# Reading a heavy–light antibody interface on C6 domain-containing protein

The target is C6 domain-containing protein from Strongyloidea, possibly one domain of it: MMICSSAACMTCMASQVSFDKANGDPGRIDSSFRLEMPDPATGCLRLTAICTAQQGFFAFMEFNVNQGGPVENQNMGQVVEALLECMNGAWFYMGIRQVNSVQCTEAPF

The starting antibody, heavy and light variable domains, with residues counted sequentially along each chain: VH: EVQLVQSGPELKKPGASVKVSCKASGYTFTDYAINWVRQAPGQGLEWMGWILPDTGETTYADDFKGRFVFSLDTSVSTAYLQISSLKAEDTAVYYCERGPKYGNWGQGTLVTVSS VL: DIQVTQSPSSLSASVGDRVTITCITSTDPGYKMNWYQQKPGKVPKLLISGASKLQPGVPSRFSGSGSGTDFTLTISSLQPEDVATYYCLQISYLQWTFGQGTKVEIK

Predicted structure:
Amino acid sequence: MMICSSAACMTCMASQVSFDKANGDPGRIDSSFRLEMPDPATGCLRLTAICTAQQGFFAFMEFNVNQGGPVENQNMGQVVEALLECMNGAWFYMGIRQVNSVQCTEAPF
Amino acid sequence: EVQLVQSGPELKKPGASVKVSCKASGYTFTDYAINWVRQAPGQGLEWMGWILPDTGETTYADDFKGRFVFSLDTSVSTAYLQISSLKAEDTAVYYCERGPKYGNWGQGTLVTVSS
Amino acid sequence: DIQVTQSPSSLSASVGDRVTITCITSTDPGYKMNWYQQKPGKVPKLLISGASKLQPGVPSRFSGSGSGTDFTLTISSLQPEDVATYYCLQISYLQWTFGQGTKVEIK
């Protein structure tokens, strides 16, 4: 089991993740994020990646261009949020997938 | 109760046109896309594309670009599928569907194209 | 181009048997995989959305699982009323692709 060291898990910056914008391709929408409070038990940094679709659409979140997305996509919701945690100076989804970019798309319900 | 009620069966000759209707009720029509799905006799399901009732925007699957046109009349909460220059291979049941999340399907419209 | 390979194309099993149907996709759909049941002469019925979410009113013997590009519909104990053709649907961006279907019959 990987253990996050206190120094290496406090050094991440949101700018290390490219939150891609809509680029004119059909169905592509802006991605965004929200900074979270650091984990109160460990001090490790956290942020939430966010895809928000328009009314009547559900959002899809993808990591690292065509490398799949979070399990939260399963909810087929208008909003997809995925928690990223700082580990060893990089942002990770569920402790195992390093995330360097986020892409959002939408499709109608 | 959400309902999608489609127009009745059509018998057409090659070269003719047909317009299938899909009248929605039980929800806000402009909030959800209408999908169209084809099923040829004895065959599987094929997604044809969707139309957005609030903007009129459409997306067509590659095999359905050209002779297949989606349209709307929002005043009566109705979506339409028009097929022009009918061919024998267009013989199929055509379904409308309110999106993949909730599973609301019309009853299907059989279009038969024969000489 | 998105491809979905559904297997088997047909199967025959006894009442009470465990039945497994698989869809393999050419790209990772991000869990956007639905499963439909179509009984003879009927319209398709959504059974499972988002790979694993059982729809209201669907018997608990149906379940969905999978991740990446491999997805499975399982019927834990086949019943006579489960005779139908089953389809997966991959939803990926603006291209939606049905599997070819699996016809399930009782021996």

Every structure and every verdict on binding here is computed, and none comes from an experiment.

## Trial 1

Should we prioritize heavy P100I together with light G30S when choosing which binders to make?

Prediction: No particular reason; binding is expected to stay about level, and the parent sequence is kept. In CDR-H3, heavy P100 lies against target F58, M76 and F109, while I100 keeps only F58. In CDR-L1, light G30 has just a slight contact with target N73, whereas the S30 side chain hydrogen-bonds to the backbone of G69. A plausible reading is that lost greasy contact and gained polar contact offset each other.

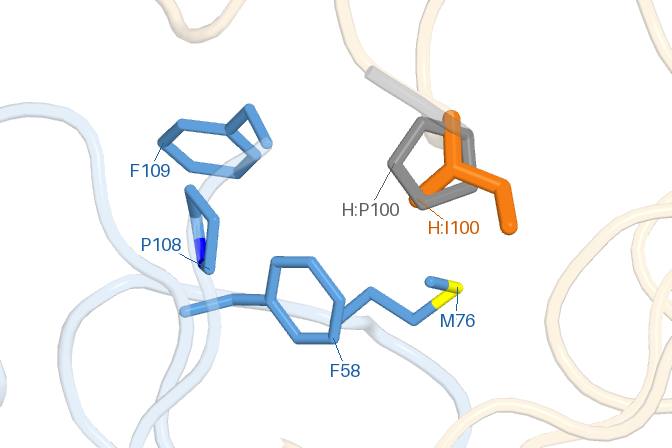
Heavy P100I near target F58, M76, P108 and F109, with the old side chain in gray, the new one in orange and the target's residues in blue. Throughout, dashed lines are the polar contacts of just the one model drawn; the text counts only contacts that most of the models share.

## Trial 2

Relative to the parent sequence, would heavy G99L, light Y31W, light N34K and light Y93R together raise or lower binding?

Prediction: Lower it, most likely, so the parent sequence stands. Light Y31, in CDR-L1, packs against target V71 and Q74. The other three make only slight contacts: heavy G99 with F109, light N34 with M76, and light Y93 with E106 and A107. The variant's placement on the target is too uncertain for its new contacts to be read. Arginine near the acidic E106 might sound attractive, but four substitutions arrive at once, and none can be singled out for the drop.

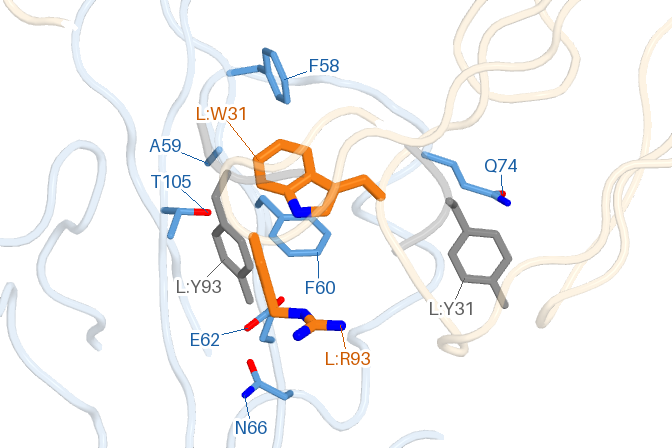
Light Y31W and Y93R, with target F58, A59, F60, E62, N66, Q74 and T105 drawn.

## Trial 3

Could heavy Y32L with light G50S boost binding to the target?

Prediction: No, it likely reduces binding, and the parent sequence is retained. Heavy Y32, in CDR-H1, sets its aromatic ring against target F109. Light G50, in CDR-L2, lies lightly against Q74 and M76. The variant's contacts cannot be read with confidence. Leucine is greasy but has no ring, so a weaker partnership with F109 is one possible cause; the serine at light 50 may also contribute.

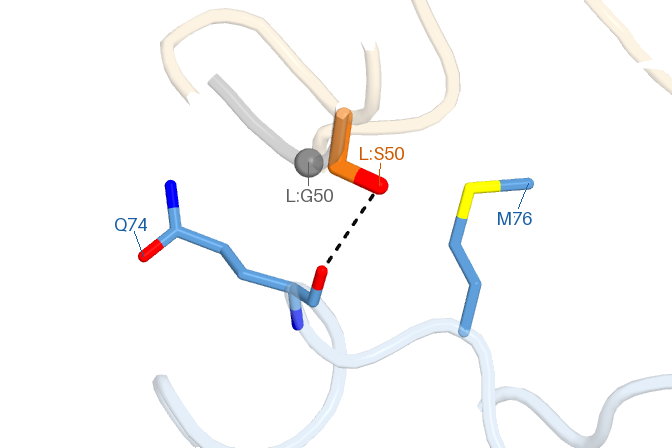
Light G50S beside target Q74 and M76.

## Trial 4

Is binding lost with light I91F?

Prediction: No, it's preserved at about the same level, and the parent sequence does not change. In CDR-L3, light I91 packs on target F58. F91 reaches F58, F60 and M76, a wider greasy patch. The larger aromatic side chain evidently fits, yet the extra contacts bring no predicted gain. Counting neighbors is not the same as ranking binders.

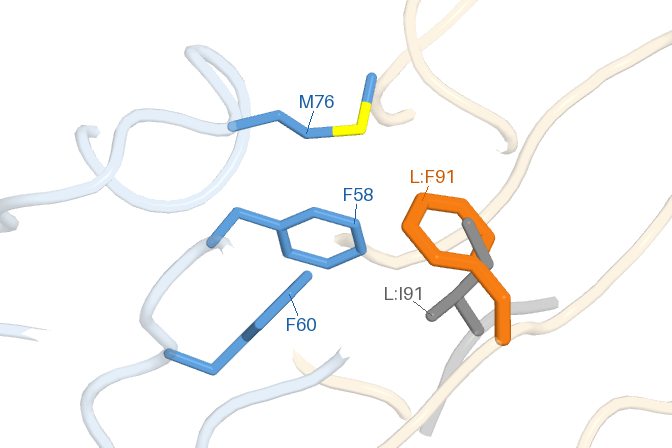
Light I91F against target F58, F60 and M76.

## Trial 5

Does the antibody bind the target better with heavy P100I, light G30S, light S52Q and light I91F combined?

Prediction: Yes, better, and all four substitutions pass into the parent sequence. Heavy I100 keeps F58. The light S30 side chain now hydrogen-bonds to E62 and to the backbone of G69, its own backbone bonds to N73, and it packs on G68. Light F91 settles on F60 and M76. Light Q52 packs on Q74, where S52 made a hydrogen bond.

Two unchanged lysines also gain: heavy K101 packs on F58, and light K32 forms a salt bridge with E62. Three of these substitutions look neutral in the earlier trials, but S52Q has not been tested alone, so the credit belongs to the set.

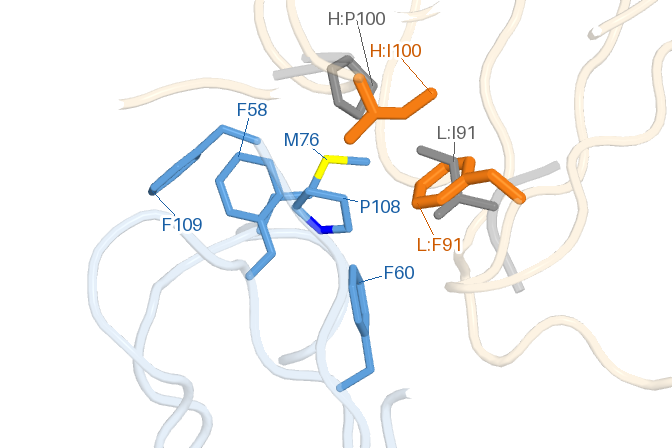
Heavy P100I and light I91F, with target F58, F60, M76, P108 and F109.

## Trial 6

Should we prioritize light D28S with light K53S?

Prediction: No, deprioritize it; binding is expected to fall, and the parent sequence stays. Light D28, in CDR-L1, packs on target G68, while S28 only grazes E62, N66 and G68. Light K53, in CDR-L2, lies lightly against Q74 and N75, and S53 keeps just Q74. Light W96 gains P108, but the salt bridge between light K32 and target E62 disappears. Losing that charge pairing may outweigh the new contact, though the two substitutions are not separated.

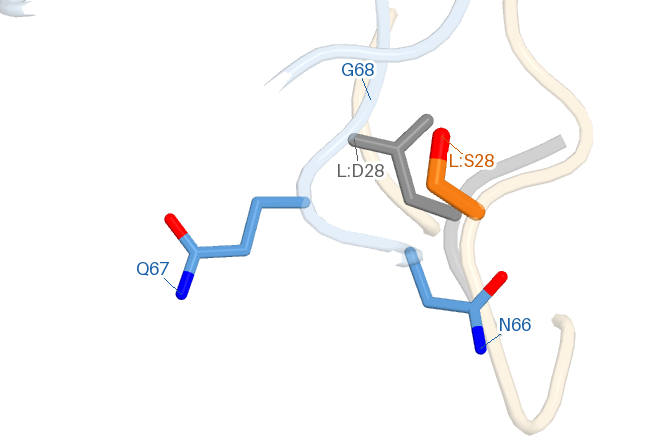
Light D28S near target N66, Q67 and G68.

## Trial 7

Compared with the parent sequence, would light S30F plus light N34A be expected to raise or lower binding?

Prediction: Lower it, and by a large margin; the parent sequence remains. Both positions are in CDR-L1. Light S30 is busy, with side-chain hydrogen bonds to target E62 and the backbone of G69, a backbone bond to N73, and packing on G68. Light N34 only brushes M76. No reliable placement emerges for the variant. Phenylalanine is bulky and its side chain cannot hydrogen-bond as serine's does, which likely hurts, although N34A may share the blame.

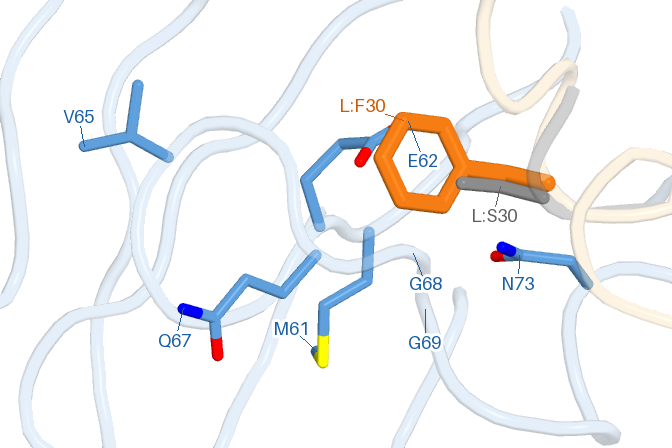
Light S30F laid onto the earlier design's pose, with target M61, E62, V65, Q67, G68, G69 and N73.

## Trial 8

Could heavy K101Q, light D28T, light G50N and light F91M together strengthen the antibody's hold?

Prediction: No, binding likely drops sharply, and the parent sequence is kept. Four contact points change at once. Heavy K101 packs on target F58 and M76 and hydrogen-bonds to the backbone of M76. Light D28 packs on G68, the backbone of light G50 bonds to Q74, and light F91 packs on F60 and M76. The variant's own contacts are unreadable. The swaps remove two charges and an aromatic ring, any of which could matter; this trial cannot say which does.

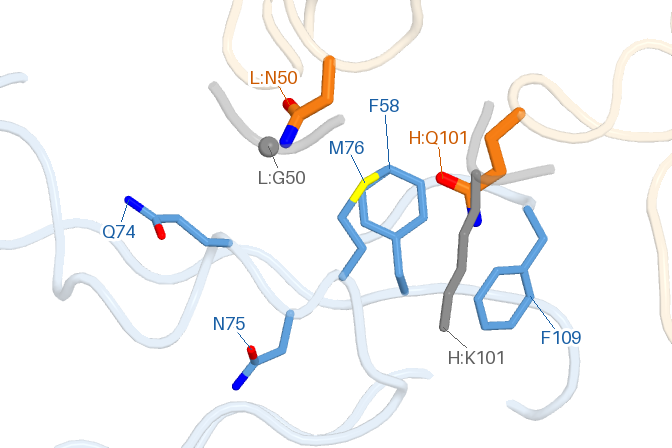
Heavy K101Q and light G50N, with target F58, Q74, N75, M76 and F109.

## Trial 9

Is binding lost with heavy W50D and light K32P?

Prediction: Yes, binding declines steeply, and the parent sequence stays in place. Heavy W50, in CDR-H2, packs its broad ring system on target P108. Light K32, in CDR-L1, packs on F60 and pairs its positive charge with E62. The variant cannot be placed confidently. Aspartate offers a small charged group where a greasy surface was, and proline has no charge for E62, so both changes plausibly cost something.

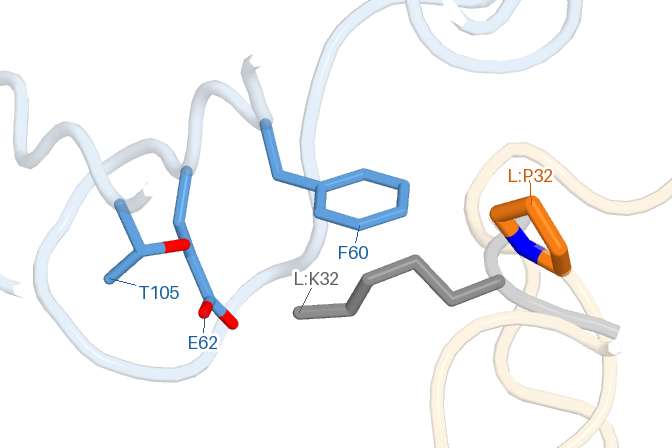
Light K32P near target F60, E62 and T105.

## Trial 10

Does the antibody bind better with light Y31F and light S49A?

Prediction: No, worse, so the parent sequence holds. Light Y31 packs on target P70, V71, N73 and Q74; F31 keeps all but V71. Framework residue light S49 lightly touches M76, and A49 does the same. Elsewhere, light S30 loses its hydrogen bond to the backbone of G69. Phenylalanine keeps the ring but drops tyrosine's polar hydroxyl, which may be what disturbs this region.

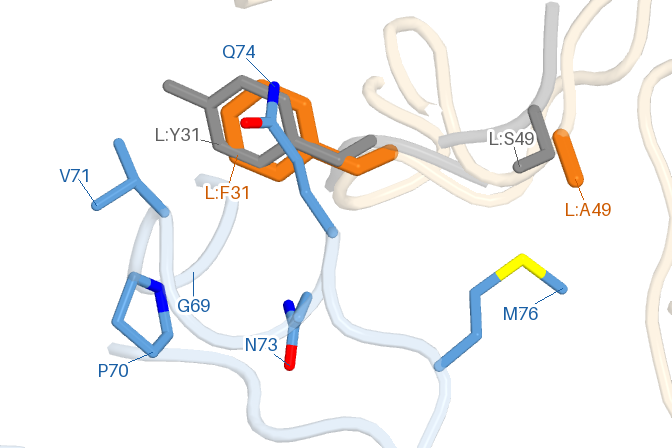
Light Y31F and S49A, with target G69, P70, V71, N73, Q74 and M76.

## Trial 11

Should we choose heavy K101L, light Y31F, light Q52S and light F91I for making?

Prediction: No, set it aside; binding is expected to fall heavily, and the parent sequence is unchanged. Before the swap, heavy K101 serves F58 and M76, light Y31 spans P70 to Q74, light Q52 packs on Q74, and light F91 covers F60 and M76. Afterward no dependable contacts can be described. Leucine cannot supply lysine's charge or its hydrogen bond to the M76 backbone, one likely cost among four entangled changes.

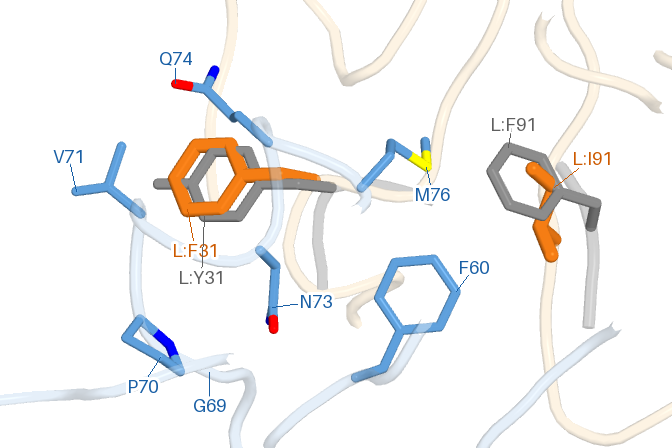
Light Y31F and F91I, with target F60, G69, P70, V71, N73, Q74 and M76.

## Trial 12

Against the parent sequence, would light M33L with light L94D raise or lower binding?

Prediction: Raise it, by a large margin, and both substitutions join the parent sequence. The contacts do not explain why. Light position 33, in CDR-L1, has no steady target contact with either residue. In CDR-L3, light L94 packs on target P26, while D94 barely grazes it. The benefit may lie outside direct contact, but that is a guess, and the pair cannot be split from this result.

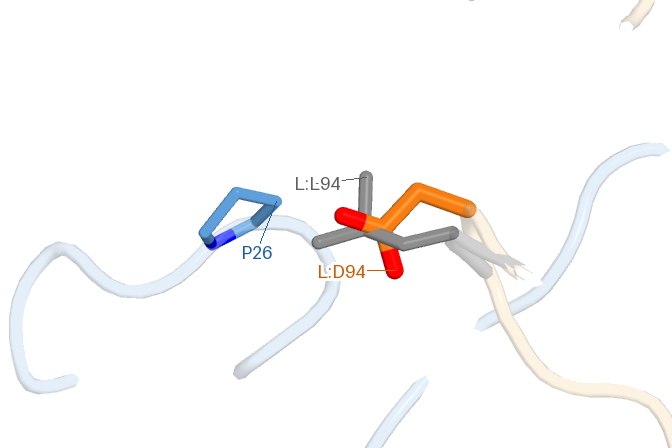
Light L94D beside target P26.

## Trial 13

Could light Q52N improve the antibody's grip?

Prediction: Yes, it likely improves binding, and N52 enters the parent sequence. In CDR-L2, light Q52 now has only a slight contact with target Q74, whereas N52 hydrogen-bonds to it. Both side chains carry the same amide group, but asparagine's is shorter, which may suit this spot better. Since this substitution stands alone, the predicted gain is its own.

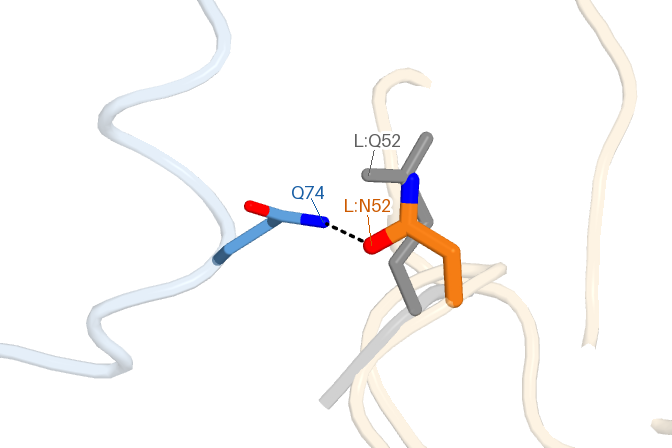
Light Q52N beside target Q74.

## Trial 14

Is binding lost with heavy L52G and light D94H?

Prediction: Yes, binding declines, and the parent sequence is retained. Heavy L52, in CDR-H2, packs on target P108; G52 has no side chain to do so and makes no steady contact. Light position 94 touches P26 only lightly, as aspartate or as histidine. The missing greasy contact at P108 is the likelier cause, though the histidine is not cleared.

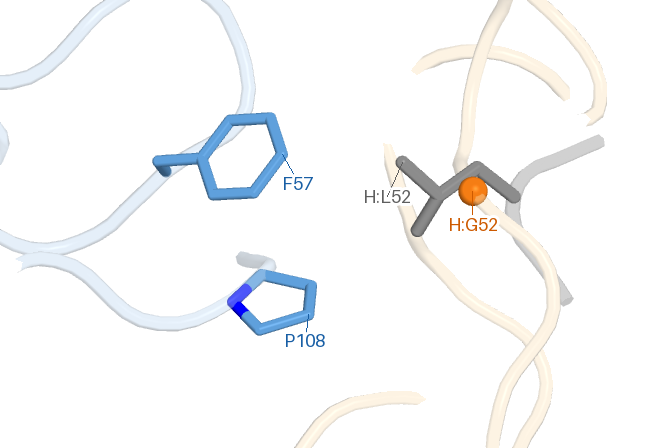
Heavy L52G near target F57 and P108.

## Trial 15

Does the antibody do better with heavy A33R, light D28L, light S30Q and light Y31F?

Prediction: No, far worse, and the parent sequence stays. Heavy A33, in CDR-H1, packs on target P108 and shares a backbone-to-backbone hydrogen bond with F109. Light D28 packs on Q67 and G68, light S30 bonds around G69 and N73, and light Y31 covers P70 to Q74. The variant gives no trustworthy contacts. Arginine is far bulkier than alanine and charged, so crowding is possible, but all four changes are suspects.

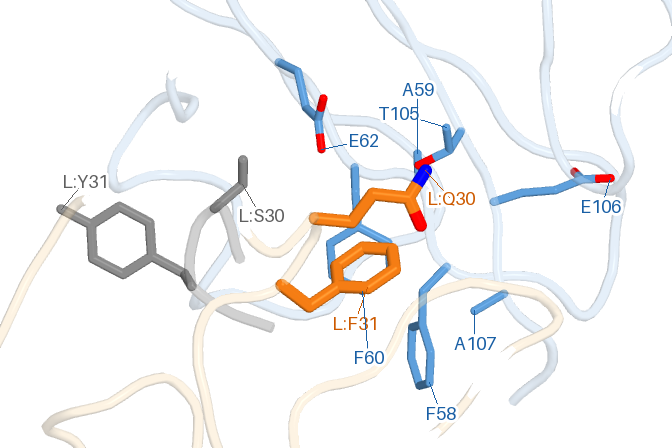
Light S30Q and Y31F laid onto the earlier design's pose, with target F58, A59, F60, E62, T105, E106 and A107.

## Trial 16

Should we prioritize light Y93W?

Prediction: No, deprioritize it; binding is expected to fall far, and the parent sequence is kept. In CDR-L3, light Y93 packs on target P26, G27, F57 and E106. W93 keeps all of these and adds P108, so the contacts do not account for the loss. Tryptophan is larger and lacks tyrosine's hydroxyl, but which difference matters, if either, remains open.

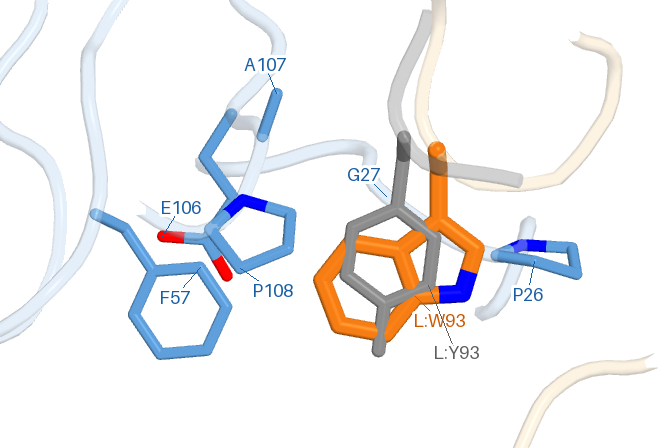
Light Y93W with target P26, G27, F57, E106, A107 and P108.

## Trial 17

Would light Y31V, on its own, be expected to raise or lower binding?

Prediction: Lower it, by a large margin; the parent sequence stands. V31 holds N73 and Q74 but gives up P70 and V71, and the whole antibody shifts on the target. Heavy D31 and Y32 pick up Q55 and G56, and heavy I100 gains a backbone-to-backbone bond with F109. Meanwhile heavy A33 loses its own such bond, heavy L52 leaves P108, and light D28 leaves Q67. Valine is smaller and has no ring, so it probably cannot cover the surface tyrosine does.

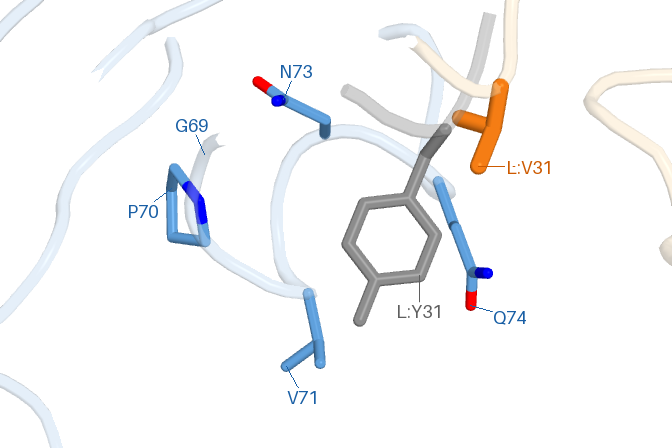
Light Y31V with target G69, P70, V71, N73 and Q74.

## Trial 18

Could light F91W with light Y93H increase binding?

Prediction: No, it likely cuts binding severely, and the parent sequence is unchanged. Light F91 packs on target F60 and M76, and its CDR-L3 neighbor Y93 covers P26, G27, F57 and E106. The variant's placement is too doubtful to read. Tryptophan is bulkier and histidine smaller and more polar than the residues they replace, so either could spoil the fit.

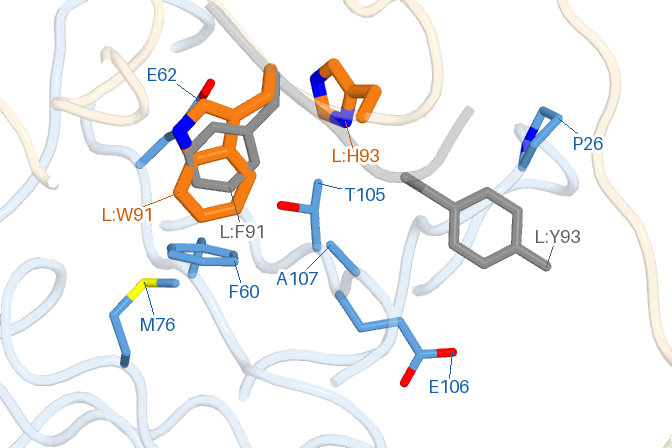
Light F91W and Y93H laid onto the earlier design's pose, with target P26, F60, E62, M76, T105, E106 and A107.

## What this target wants from a binder

The best design carries heavy P100I and light G30S, M33L, S52N, I91F and L94D, and is predicted to bind far better than the starting antibody: VH: EVQLVQSGPELKKPGASVKVSCKASGYTFTDYAINWVRQAPGQGLEWMGWILPDTGETTYADDFKGRFVFSLDTSVSTAYLQISSLKAEDTAVYYCERGIKYGNWGQGTLVTVSS VL: DIQVTQSPSSLSASVGDRVTITCITSTDPSYKLNWYQQKPGKVPKLLISGANKLQPGVPSRFSGSGSGTDFTLTISSLQPEDVATYYCLQFSYDQWTFGQGTKVEIK

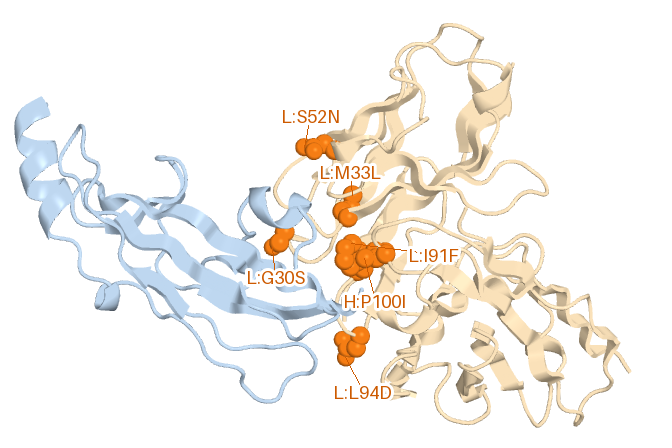
The whole final complex, target in pale blue and binder in pale orange, with the side chains that differ from the start as orange spheres.

The predictions favor a greasy heavy-chain surface against target F57, F58, P108 and F109. Heavy Y32, A33, W50 and L52 supply it, and every trial that replaces one of them loses, though always alongside another change. Heavy 100 tolerates proline or isoleucine. Heavy K101 is best left as lysine.

On the light chain, Y31 is the clearest anchor: valine alone fails badly, and phenylalanine or tryptophan appears only in losing combinations. Y93 also deserves protection, since even tryptophan alone is costly. Position 30 favors small, polar serine, K32 offers a positive charge to target E62, and N52 suits Q74. Position 91 accepts isoleucine or phenylalanine in the starting antibody, with phenylalanine kept in the best design. Light D28 and G50 are also safer untouched, though their replacements were never tested alone.

What to avoid, then, is bulk at light 30, lost charge at light 32, and lost rings at light 31. Two cautions remain. The large gain from M33L with L94D has no visible contact behind it, and wherever substitutions came together, the lesson belongs to the group until each is tried alone.